What Makes a Nanobody Suit Methylmalonyl-CoA Epimerase

The target is methylmalonyl-CoA epimerase from an unclassified member of Candidatus Aminicenantes: MSRIKGLDHIAVAVRDLEEALKIWQEKLGLILEKVEEVESEGIKVAHLRTPEGFTIELMTPLVSGSSLEKFLAQKGEGLHHLCFEVEDIDQWEEDLTSRGISFLPGYPKAGSRQTIIAFVHPRSMTGVLVEFAQPKGSK

The starting binder is a nanobody, numbered here sequentially along the chain shown: EVQLVESGGGLVQPGGSLRLSCVGSGRFPLYDYYGWYRQAPGQEPEFLARISDDGSTEYADSVKGRFTISRDLAKSTVYLQMDYLKPEDTAVYYCNADTPYFINDAWGQGTQVTVSS

Modelled complex:
């Protein structure tokens, strides 16, 4: 049975990544580790690190019409999702399905930082969009 | 794997009424917004109505007071009640389901509505 290994990251939706970096990196002092384009999700992501090594992701739309662009239009900027690391995402899908929780359609698929990812709708998670990520090469 | 199927279109005289249905299958409850659009030959698609998961509604000015969107989530069905139909309402009508959470919109294949004397 696959289980959550830990909290992998927290993601924030932003309209302008460079302006958001002035806040999160310059004013707050987080360390910018990497900027990455995630074609499978249509997003551009800045990975920021806390002093203890925890990841904050700032996400902005890469393409017109993307789900993240719709999120920003409907919900505004702010907290987007929590992500938990799992060892075996296919086994995790089976386990969650047996408990009445389904991945969103089209998942699992490739994500940022060499991962395989899936999302669960907020209605199944008390109003929080939750991601699960398996590092590639895991298992 | 969400499929949307529209029905209820047809030929109707000016001033008449039709009720369109859109039945969803698969993971239909995973969407947050349900809506109707139409497209007449040679024209751009036109938004008509949307109903949110919380029941709130939005209508295009061209149909306010004549069209009513509703839903029955237990049946995975969205409805468009169309009253006082005019020849200008002639178009193919499409059902849409949408969410801001990293999945594609779902669209039906359309149902023809023809308003003619």
């Amino acid at each position: 049975m696959s289980r959550i290994k830990g909290l992998d990251h927290i993601a924030v939706a932003v309209r302008d990544l460079e302006e958001a970096l002035k806040i999160w990196q310059e004013k707050l002092g987080l360390i910018l580790e990497k900027v990455e384009e995630v074609e499978s999700e249509g997003i551009k992501v800045a990975h920021l690190r806390t002093p203890e090594g925890f990841t904050i992701e700032l996400m902005t739309p890469l393409v017109s019409g993307s789900s993240l662009e719709k999120f920003l239009a409907q919900k505004g900027e702010g907290l987007h999702h929590l992500c938990f690391e799992v060892e075996d995402i296919d086994q995790w899908e089976e386990d969650l399905t047996s408990r009445g929780i389904s991945f969103l359609p089209g998942y699992p698929k490739a994500g940022s930082r060499q991962t395989i990812i899936a999302f669960v709708h907020p209605r199944s998670m008390t109003g929080v969009l939750v991601e699960f990520a398996q590092p590639k090469g895991s298992k | 794997e969400v499929q949307l199927v529209e029905s209820g279109g047809g030929l109707v005289q000016p001033g008449g009424s039709l009720r369109l249905s859109c039945v969803g299958s698969g993971r239909f409850p995973l969407y947050d917004y349900y809506g109707w659009y139409r497209q007449a030959p040679g024209q751009e698609p036109e938004f008509l109505a949307r109903i949110s998961d919380d029941g709130s509604t939005e209508y295009a000015d061209s149909v306010k007071g004549r069209f009513t969107i509703s839903r029955d989530l237990a049946k995975s069905t969205v409805y468009l009640q169309m009253d006082y139909l005019k020849p200008e309402d002639t178009a193919v009508y499409y059902c849409n389901a949408d969410t801001p959470y990293f999945i594609n919109d779902a669209w039906g294949q359309g149902t023809q509505v023809t308003v003619s004397s």

Structures and binding effects alike are computed, by scoring interfaces that a model built; nothing here has been measured.

Take three swaps in the binder's third loop, made together: P100I, F102V and I103P. Would this variant bind the target more tightly or more loosely than the best design so far, which is the starting binder?

Prediction: far more tightly, and it becomes the best design so far. P100 touches the target's K70 and F71; I100 reaches Q74 and K75 as well. F102 lies against H80, Y107 and F119, while V102 keeps the last two and adds L104. I103 rests on P105, whereas P103 meets E41. The broader contact of I100 may help, but the three swaps are not separated.

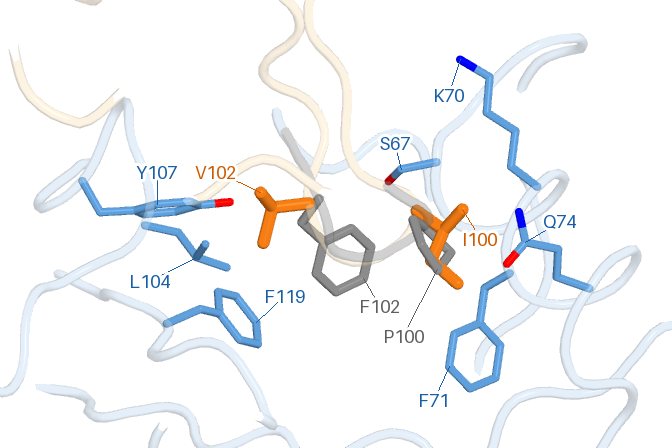
Close-up of P100I and F102V, with the old side chains in gray, the new ones in orange and target residues such as K70, F71, Y107 and F119 in blue. The close-ups each come from a single predicted structure, whose polar contacts are dashed; the text follows the consensus of the predictions, so the two can differ.

Now combine D32N in the first loop with D98E and I100R in the third. Should we expect binding to stay intact, or to change?

Prediction: it changes, much for the worse, so the best design so far stands. Before the swaps, D32 pairs with the target's R123 and hydrogen-bonds to H121, D98 pairs with K70, and I100 lies along K70, F71, Q74 and K75. Afterward the model gives no placement we can trust. One plausible reason is charge: I100R brings a positive side chain to a patch that already holds two lysines.

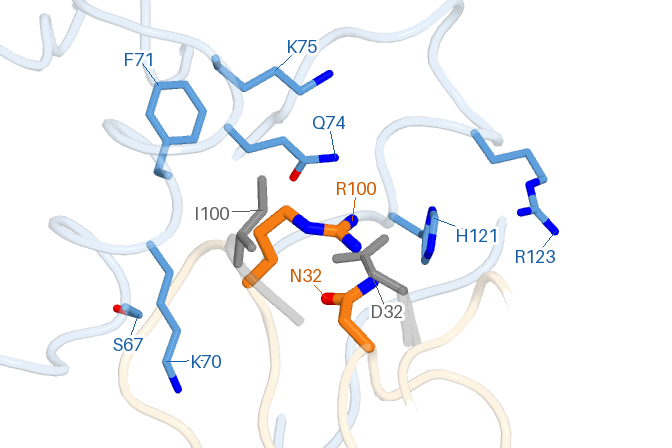
Close-up of D32N and I100R, with target residues including K70, K75, H121 and R123.

What about V102Y alone, in the third loop? Does it reduce the binder's predicted affinity for the target?

Prediction: yes, by a large margin, and V102 is kept. That valine sits against L104, Y107 and F119 of the target, a largely greasy setting. No reliable placement emerges for Y102. Since this swap stands alone, the loss belongs to it, and the likely trouble is size: tyrosine is much bulkier than valine.

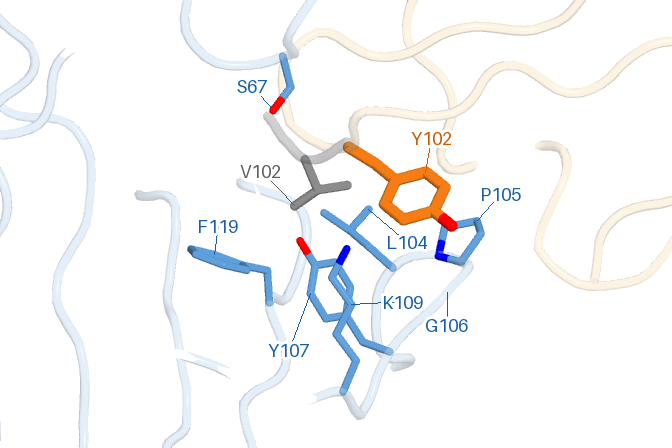
Close-up of V102Y, with target residues including L104, Y107 and F119.

Next come Y31E in the first loop and I100E and V102I in the third. Does this variant bind more tightly than the best design so far, or more loosely?

Prediction: far more loosely, so none of the three is carried forward. Y31 had touched the target's P105 and hydrogen-bonded to R123 through its backbone, while I100 and V102 held the contacts already described. The new arrangement cannot be read with confidence. Perhaps two added charges suit these partly greasy contacts badly, though the trial cannot say which swap costs most.

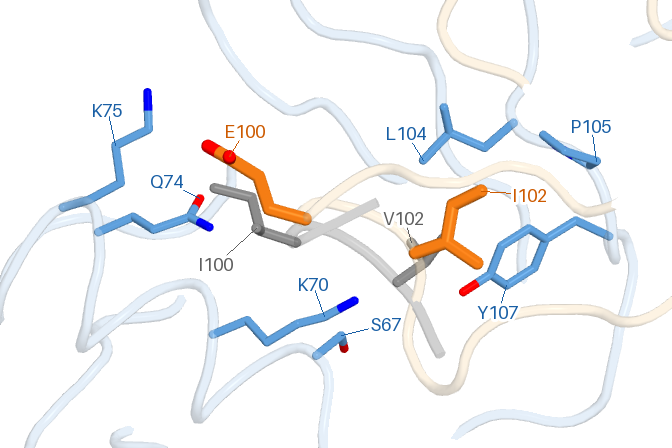
Close-up of I100E and V102I, with target residues including K70, Q74, L104 and Y107.

Move to the second loop, where D53 forms a salt bridge with the target's R123. Does D53Y leave binding intact, or change it?

Prediction: it changes binding for the better, and Y53 joins the best design so far. The salt bridge goes, and the tyrosine ring lies against R123 instead. An aromatic ring can sit well on an arginine, but the contacts alone do not explain why that should beat a pairing of opposite charges.

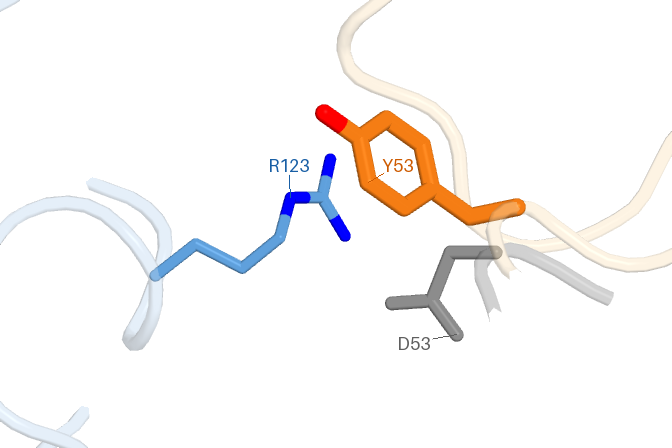
Close-up of D53Y beside the target's R123.

Consider D105E, near the end of the third loop. Does it lower the predicted affinity?

Prediction: no, it leaves it about as it was, and D105 stays for now. Neither the aspartate nor the glutamate makes a steady contact with the target. The swap also keeps the negative charge, so a small effect is unsurprising.

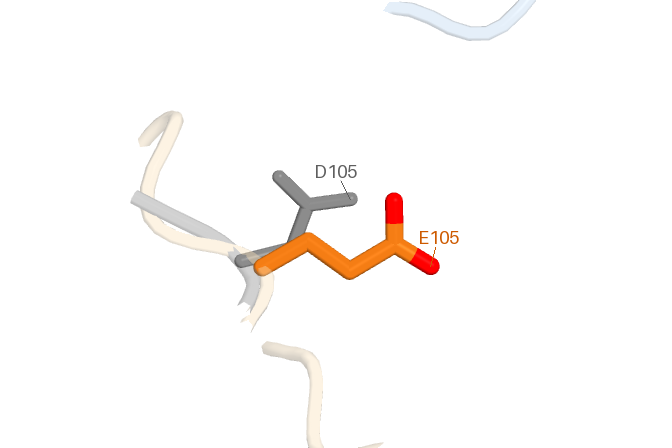
Close-up of D105E, where no target residue is near enough to be drawn.

Return to position 53 with Y53N. Is the variant a tighter binder than the best design so far, or a looser one?

Prediction: neither; it binds about as well, and Y53 remains. The tyrosine lies against the target's R123, while the asparagine only grazes it. Put this beside D53Y, and it seems that the earlier gain may owe less to the ring than to the departure of the aspartate.

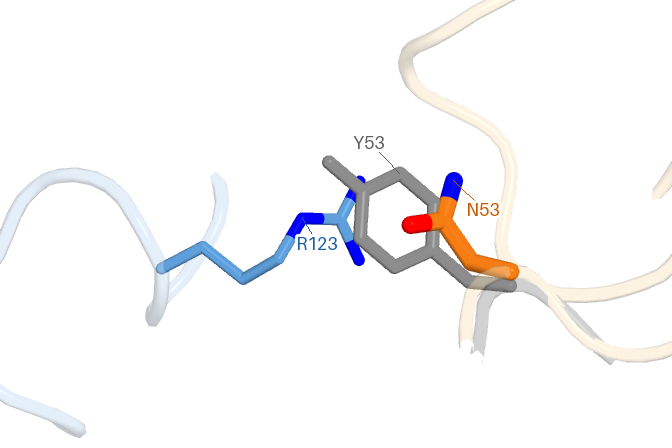
Close-up of Y53N beside the target's R123.

Here is a gentler change at position 102: V102T. Would binding stay intact, or shift?

Prediction: it shifts for the worse, plainly though not drastically, and the valine stays. T102 still touches the target's L104 and Y107 and gains a hydrogen bond from its own backbone to S67, but it loses F119. Threonine is close to valine in size, so its polar hydroxyl is the likelier handicap among these greasy neighbors.

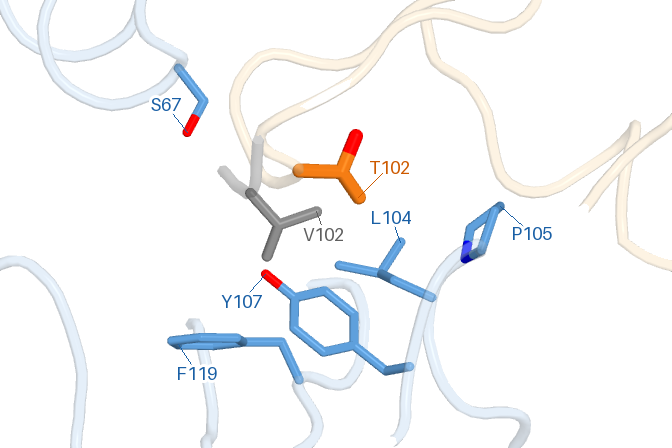
Close-up of V102T, with target residues including S67, L104, Y107 and F119.

Suppose Y101W and D105E are made together in the third loop. Does the pair reduce predicted affinity?

Prediction: no, affinity stays about level, and the best design so far is unchanged. Y101 lies against the target's F71, H121, P122 and L129; W101 keeps all four and adds K75. E105 just grazes K70. Both side chains at 101 are large and aromatic, which may be why one stands in for the other.

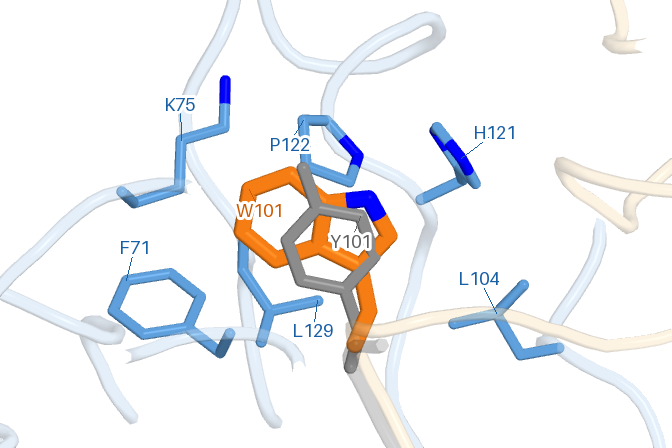
Close-up of Y101W, with target residues including F71, K75, H121, P122 and L129.

Y101W can also be paired with D54G in the second loop. Tighter than the best design so far, or looser?

Prediction: about the same, so neither swap is kept. W101 again holds the tyrosine's four neighbors and adds K75. Position 54 has no steady contact with the target before or after, so its side chain probably matters little to the interface.

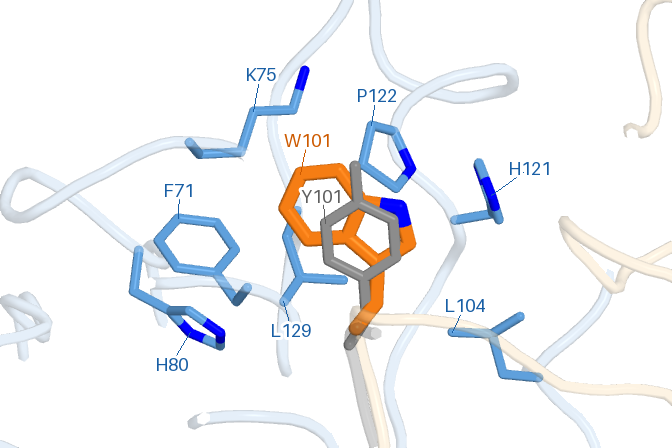
Close-up of Y101W as paired with D54G, with target residues including F71, K75, P122 and L129.

Now three swaps in the third loop: T99H, Y101H and N104E. Does binding hold, or change?

Prediction: it changes, much for the worse, and all three original residues stay. T99 had only brushed the target's S67, Y101 had its four neighbors, and N104 hydrogen-bonded to K109 and to the backbone of P105. No trustworthy placement follows. Histidine is smaller than tyrosine and may fill the space at 101 less well, but the swaps cannot be told apart.

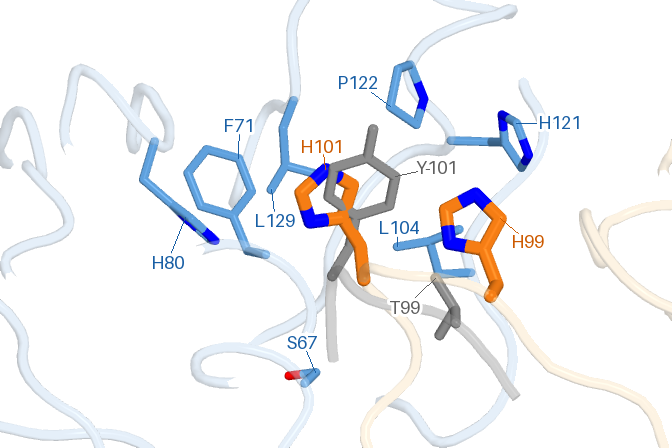
Close-up of T99H and Y101H, with target residues including S67, F71, H121 and L129.

Try R27S in the first loop with P103Y in the third. Does this reduce predicted affinity?

Prediction: yes, strongly, and the best design so far holds. R27 pairs with the target's E93, hydrogen-bonds to the backbone of F103, L104 and Y107, and touches F103 and P105; S27 keeps only P105. Meanwhile Y103 gains contacts, touching E41, G42, V63 and S66, with a backbone hydrogen bond to S67. The loss of arginine's charge and reach may outweigh those gains.

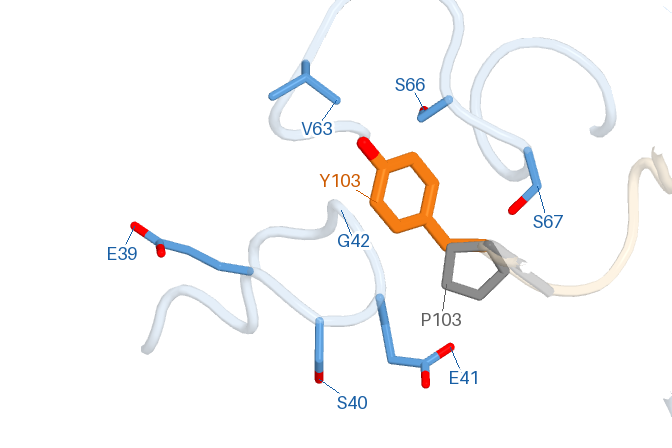
Close-up of P103Y, with target residues including E41, G42, V63 and S67.

Next, L30A in the first loop with Y101R and V102I in the third. Which way does binding go, tighter or looser?

Prediction: much looser, so this variant is set aside. L30 had touched the target's L104 and P105 and hydrogen-bonded to R123 through its backbone; Y101 and V102 had their usual neighbors. The new contacts cannot be read reliably. A charged arginine in place of an aromatic ring is one plausible cause, but three swaps came at once.

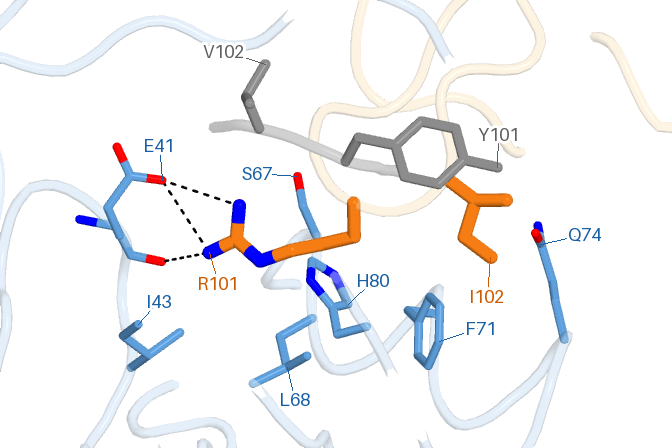
Close-up of Y101R and V102I, with target residues including S67, F71, Q74 and H80.

I100E returns, this time with Y31F in the first loop. Should we expect binding to stay as it is?

Prediction: no, it changes, much for the worse, and both original residues remain. F31 keeps the tyrosine's contact with the target's P105. E100, however, no longer reaches K70 or F71 and only grazes S67, Q74 and K75. The contacts therefore point toward position 100, where glutamate gives up isoleucine's greasy surface, though neither swap was tried alone.

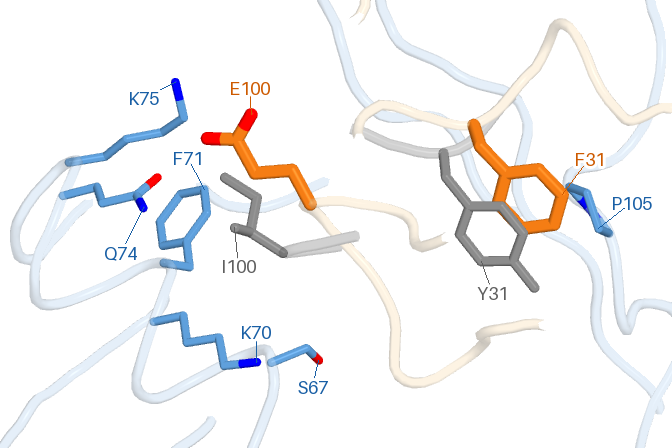
Close-up of Y31F and I100E, with target residues including K70, F71, Q74, K75 and P105.

Now N104A with D105E, side by side in the third loop. Does the pair weaken predicted binding?

Prediction: no, it strengthens it, and both swaps are carried forward. N104 gives up its hydrogen bonds to K109 and to the backbone of P105, while A104 rests against P105. E105 lightly touches K70. Since D105E alone changed little, N104A probably brings most of the gain, perhaps because a small nonpolar side chain suits P105, though the two could also work together.

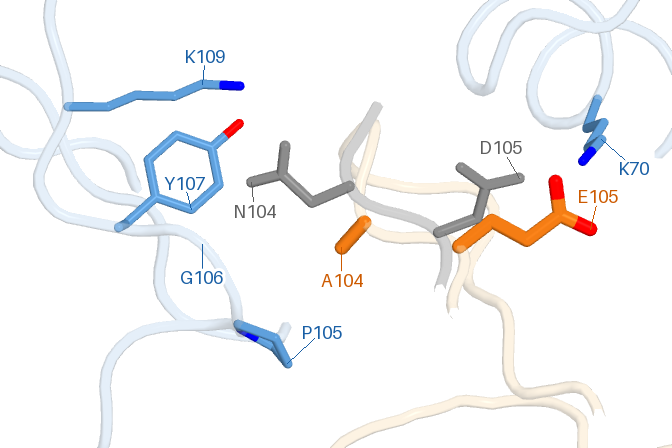
Close-up of N104A and D105E, with target residues including K70, P105 and K109.

Consider L30F, Y53N and V102D, one swap in each loop. Tighter or looser than the best design so far?

Prediction: far looser, and nothing is carried forward. The whole binder settles differently on the target. F30 now hydrogen-bonds through its backbone to K70 instead of R123, N53 grazes K70 rather than lying on R123, and D102 barely reaches H121, having lost L104, Y107 and F119. A negative charge replacing the greasy valine is a likely contributor, but the swaps are not separated.

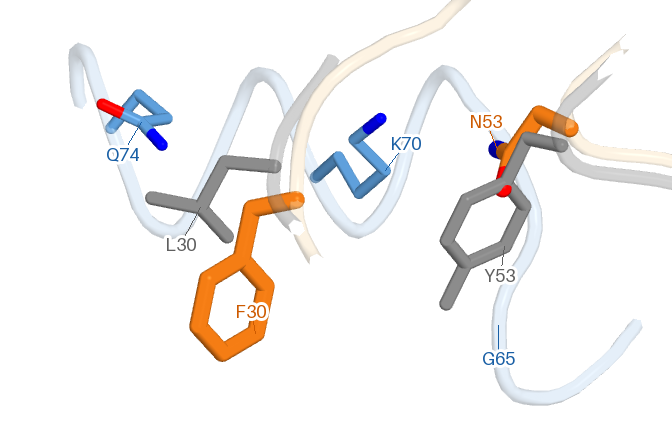
Close-up of L30F and Y53N, with the old binder laid onto the new pose and the target's G65, K70 and Q74 drawn.

Take R27M and Y31D in the first loop with P103R in the third. Does binding stay intact, or change?

Prediction: it changes, much for the worse, and the best design so far stays. R27 had its salt bridge with the target's E93 and its several backbone hydrogen bonds, Y31 touched P105, and P103 met E41. The model offers no dependable new placement. Methionine cannot replace arginine's charge, which may be part of the cost.

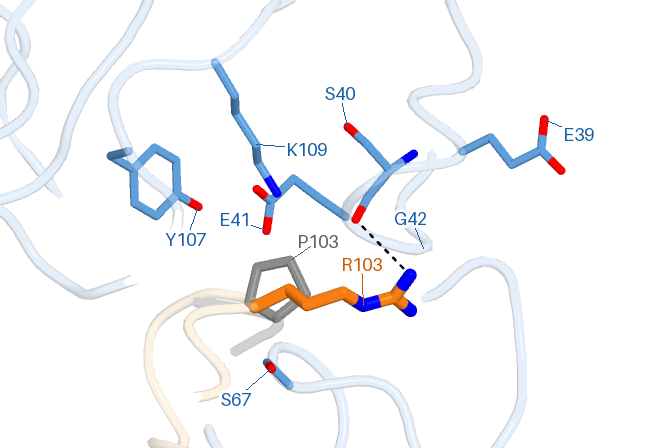
Close-up of P103R, with target residues including E41, G42, Y107 and K109.

Finally, Y33T in the first loop and Y101A in the third. Do they reduce the predicted affinity?

Prediction: yes, by a large margin, so both tyrosines stay. T33 loses the hydrogen bond to the target's Q74. A101 only grazes F71 and L129, along with S67, L68 and H80, and no longer meets H121 or P122. Alanine is far smaller than tyrosine and leaves much of that surface uncovered, though the two losses arrive together.

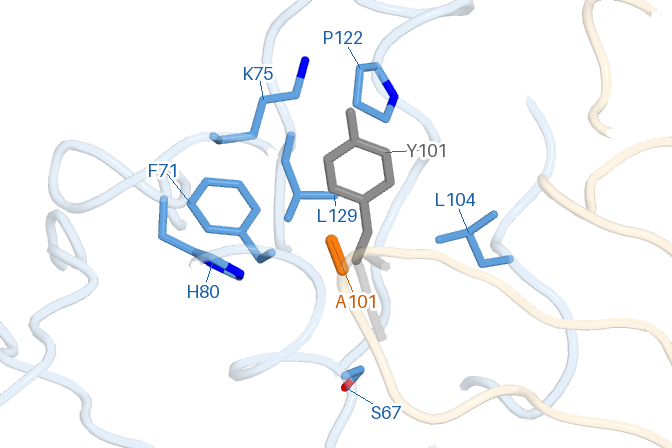
Close-up of Y101A, with target residues including F71, H80, P122 and L129.

The overall best is therefore the variant that gained N104A and D105E, on top of D53Y, P100I, F102V and I103P. It is predicted to bind far better than the starting binder: EVQLVESGGGLVQPGGSLRLSCVGSGRFPLYDYYGWYRQAPGQEPEFLARISYDGSTEYADSVKGRFTISRDLAKSTVYLQMDYLKPEDTAVYYCNADTIYVPAEAWGQGTQVTVSS

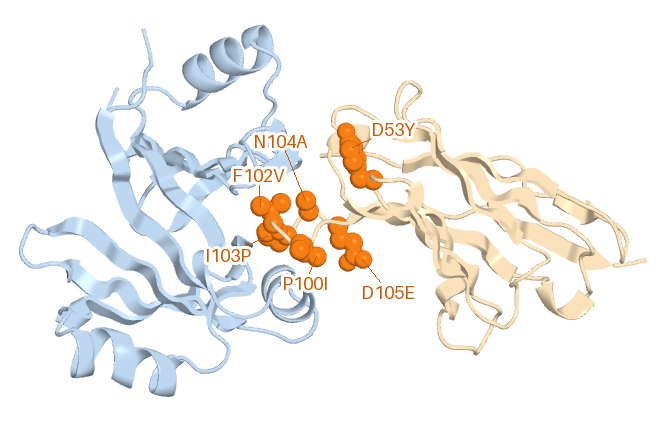
The whole final complex, with the target in pale blue, the binder in pale orange and the side chains that differ from the start as orange spheres.

So what does this target want from a binder? The clearest lesson is at position 102, beside L104, Y107 and F119. The predictions favor a compact, greasy valine there: tyrosine and threonine each lose on their own, and aspartate and isoleucine appear only in losing groups. At 100, isoleucine suits the K70, F71, Q74 and K75 patch, and charged replacements are best avoided, though they were never tested alone. At 101, a large aromatic is favored against F71, H121, P122 and L129. Tyrosine and tryptophan look interchangeable, while alanine, histidine and arginine appear only in losing combinations.

In the first loop, keep R27 for E93 and the nearby backbone, and D32 for R123 and H121. Keep Y33 for Q74 too. The case for all three rests on their contacts and on grouped swaps. At 53, tyrosine or asparagine is favored over aspartate, despite the lost salt bridge. At 104, a small nonpolar alanine beside P105 looks helpful, while 105 tolerates either acid. Proline at 103 belongs to the best design, but its own share remains unsettled.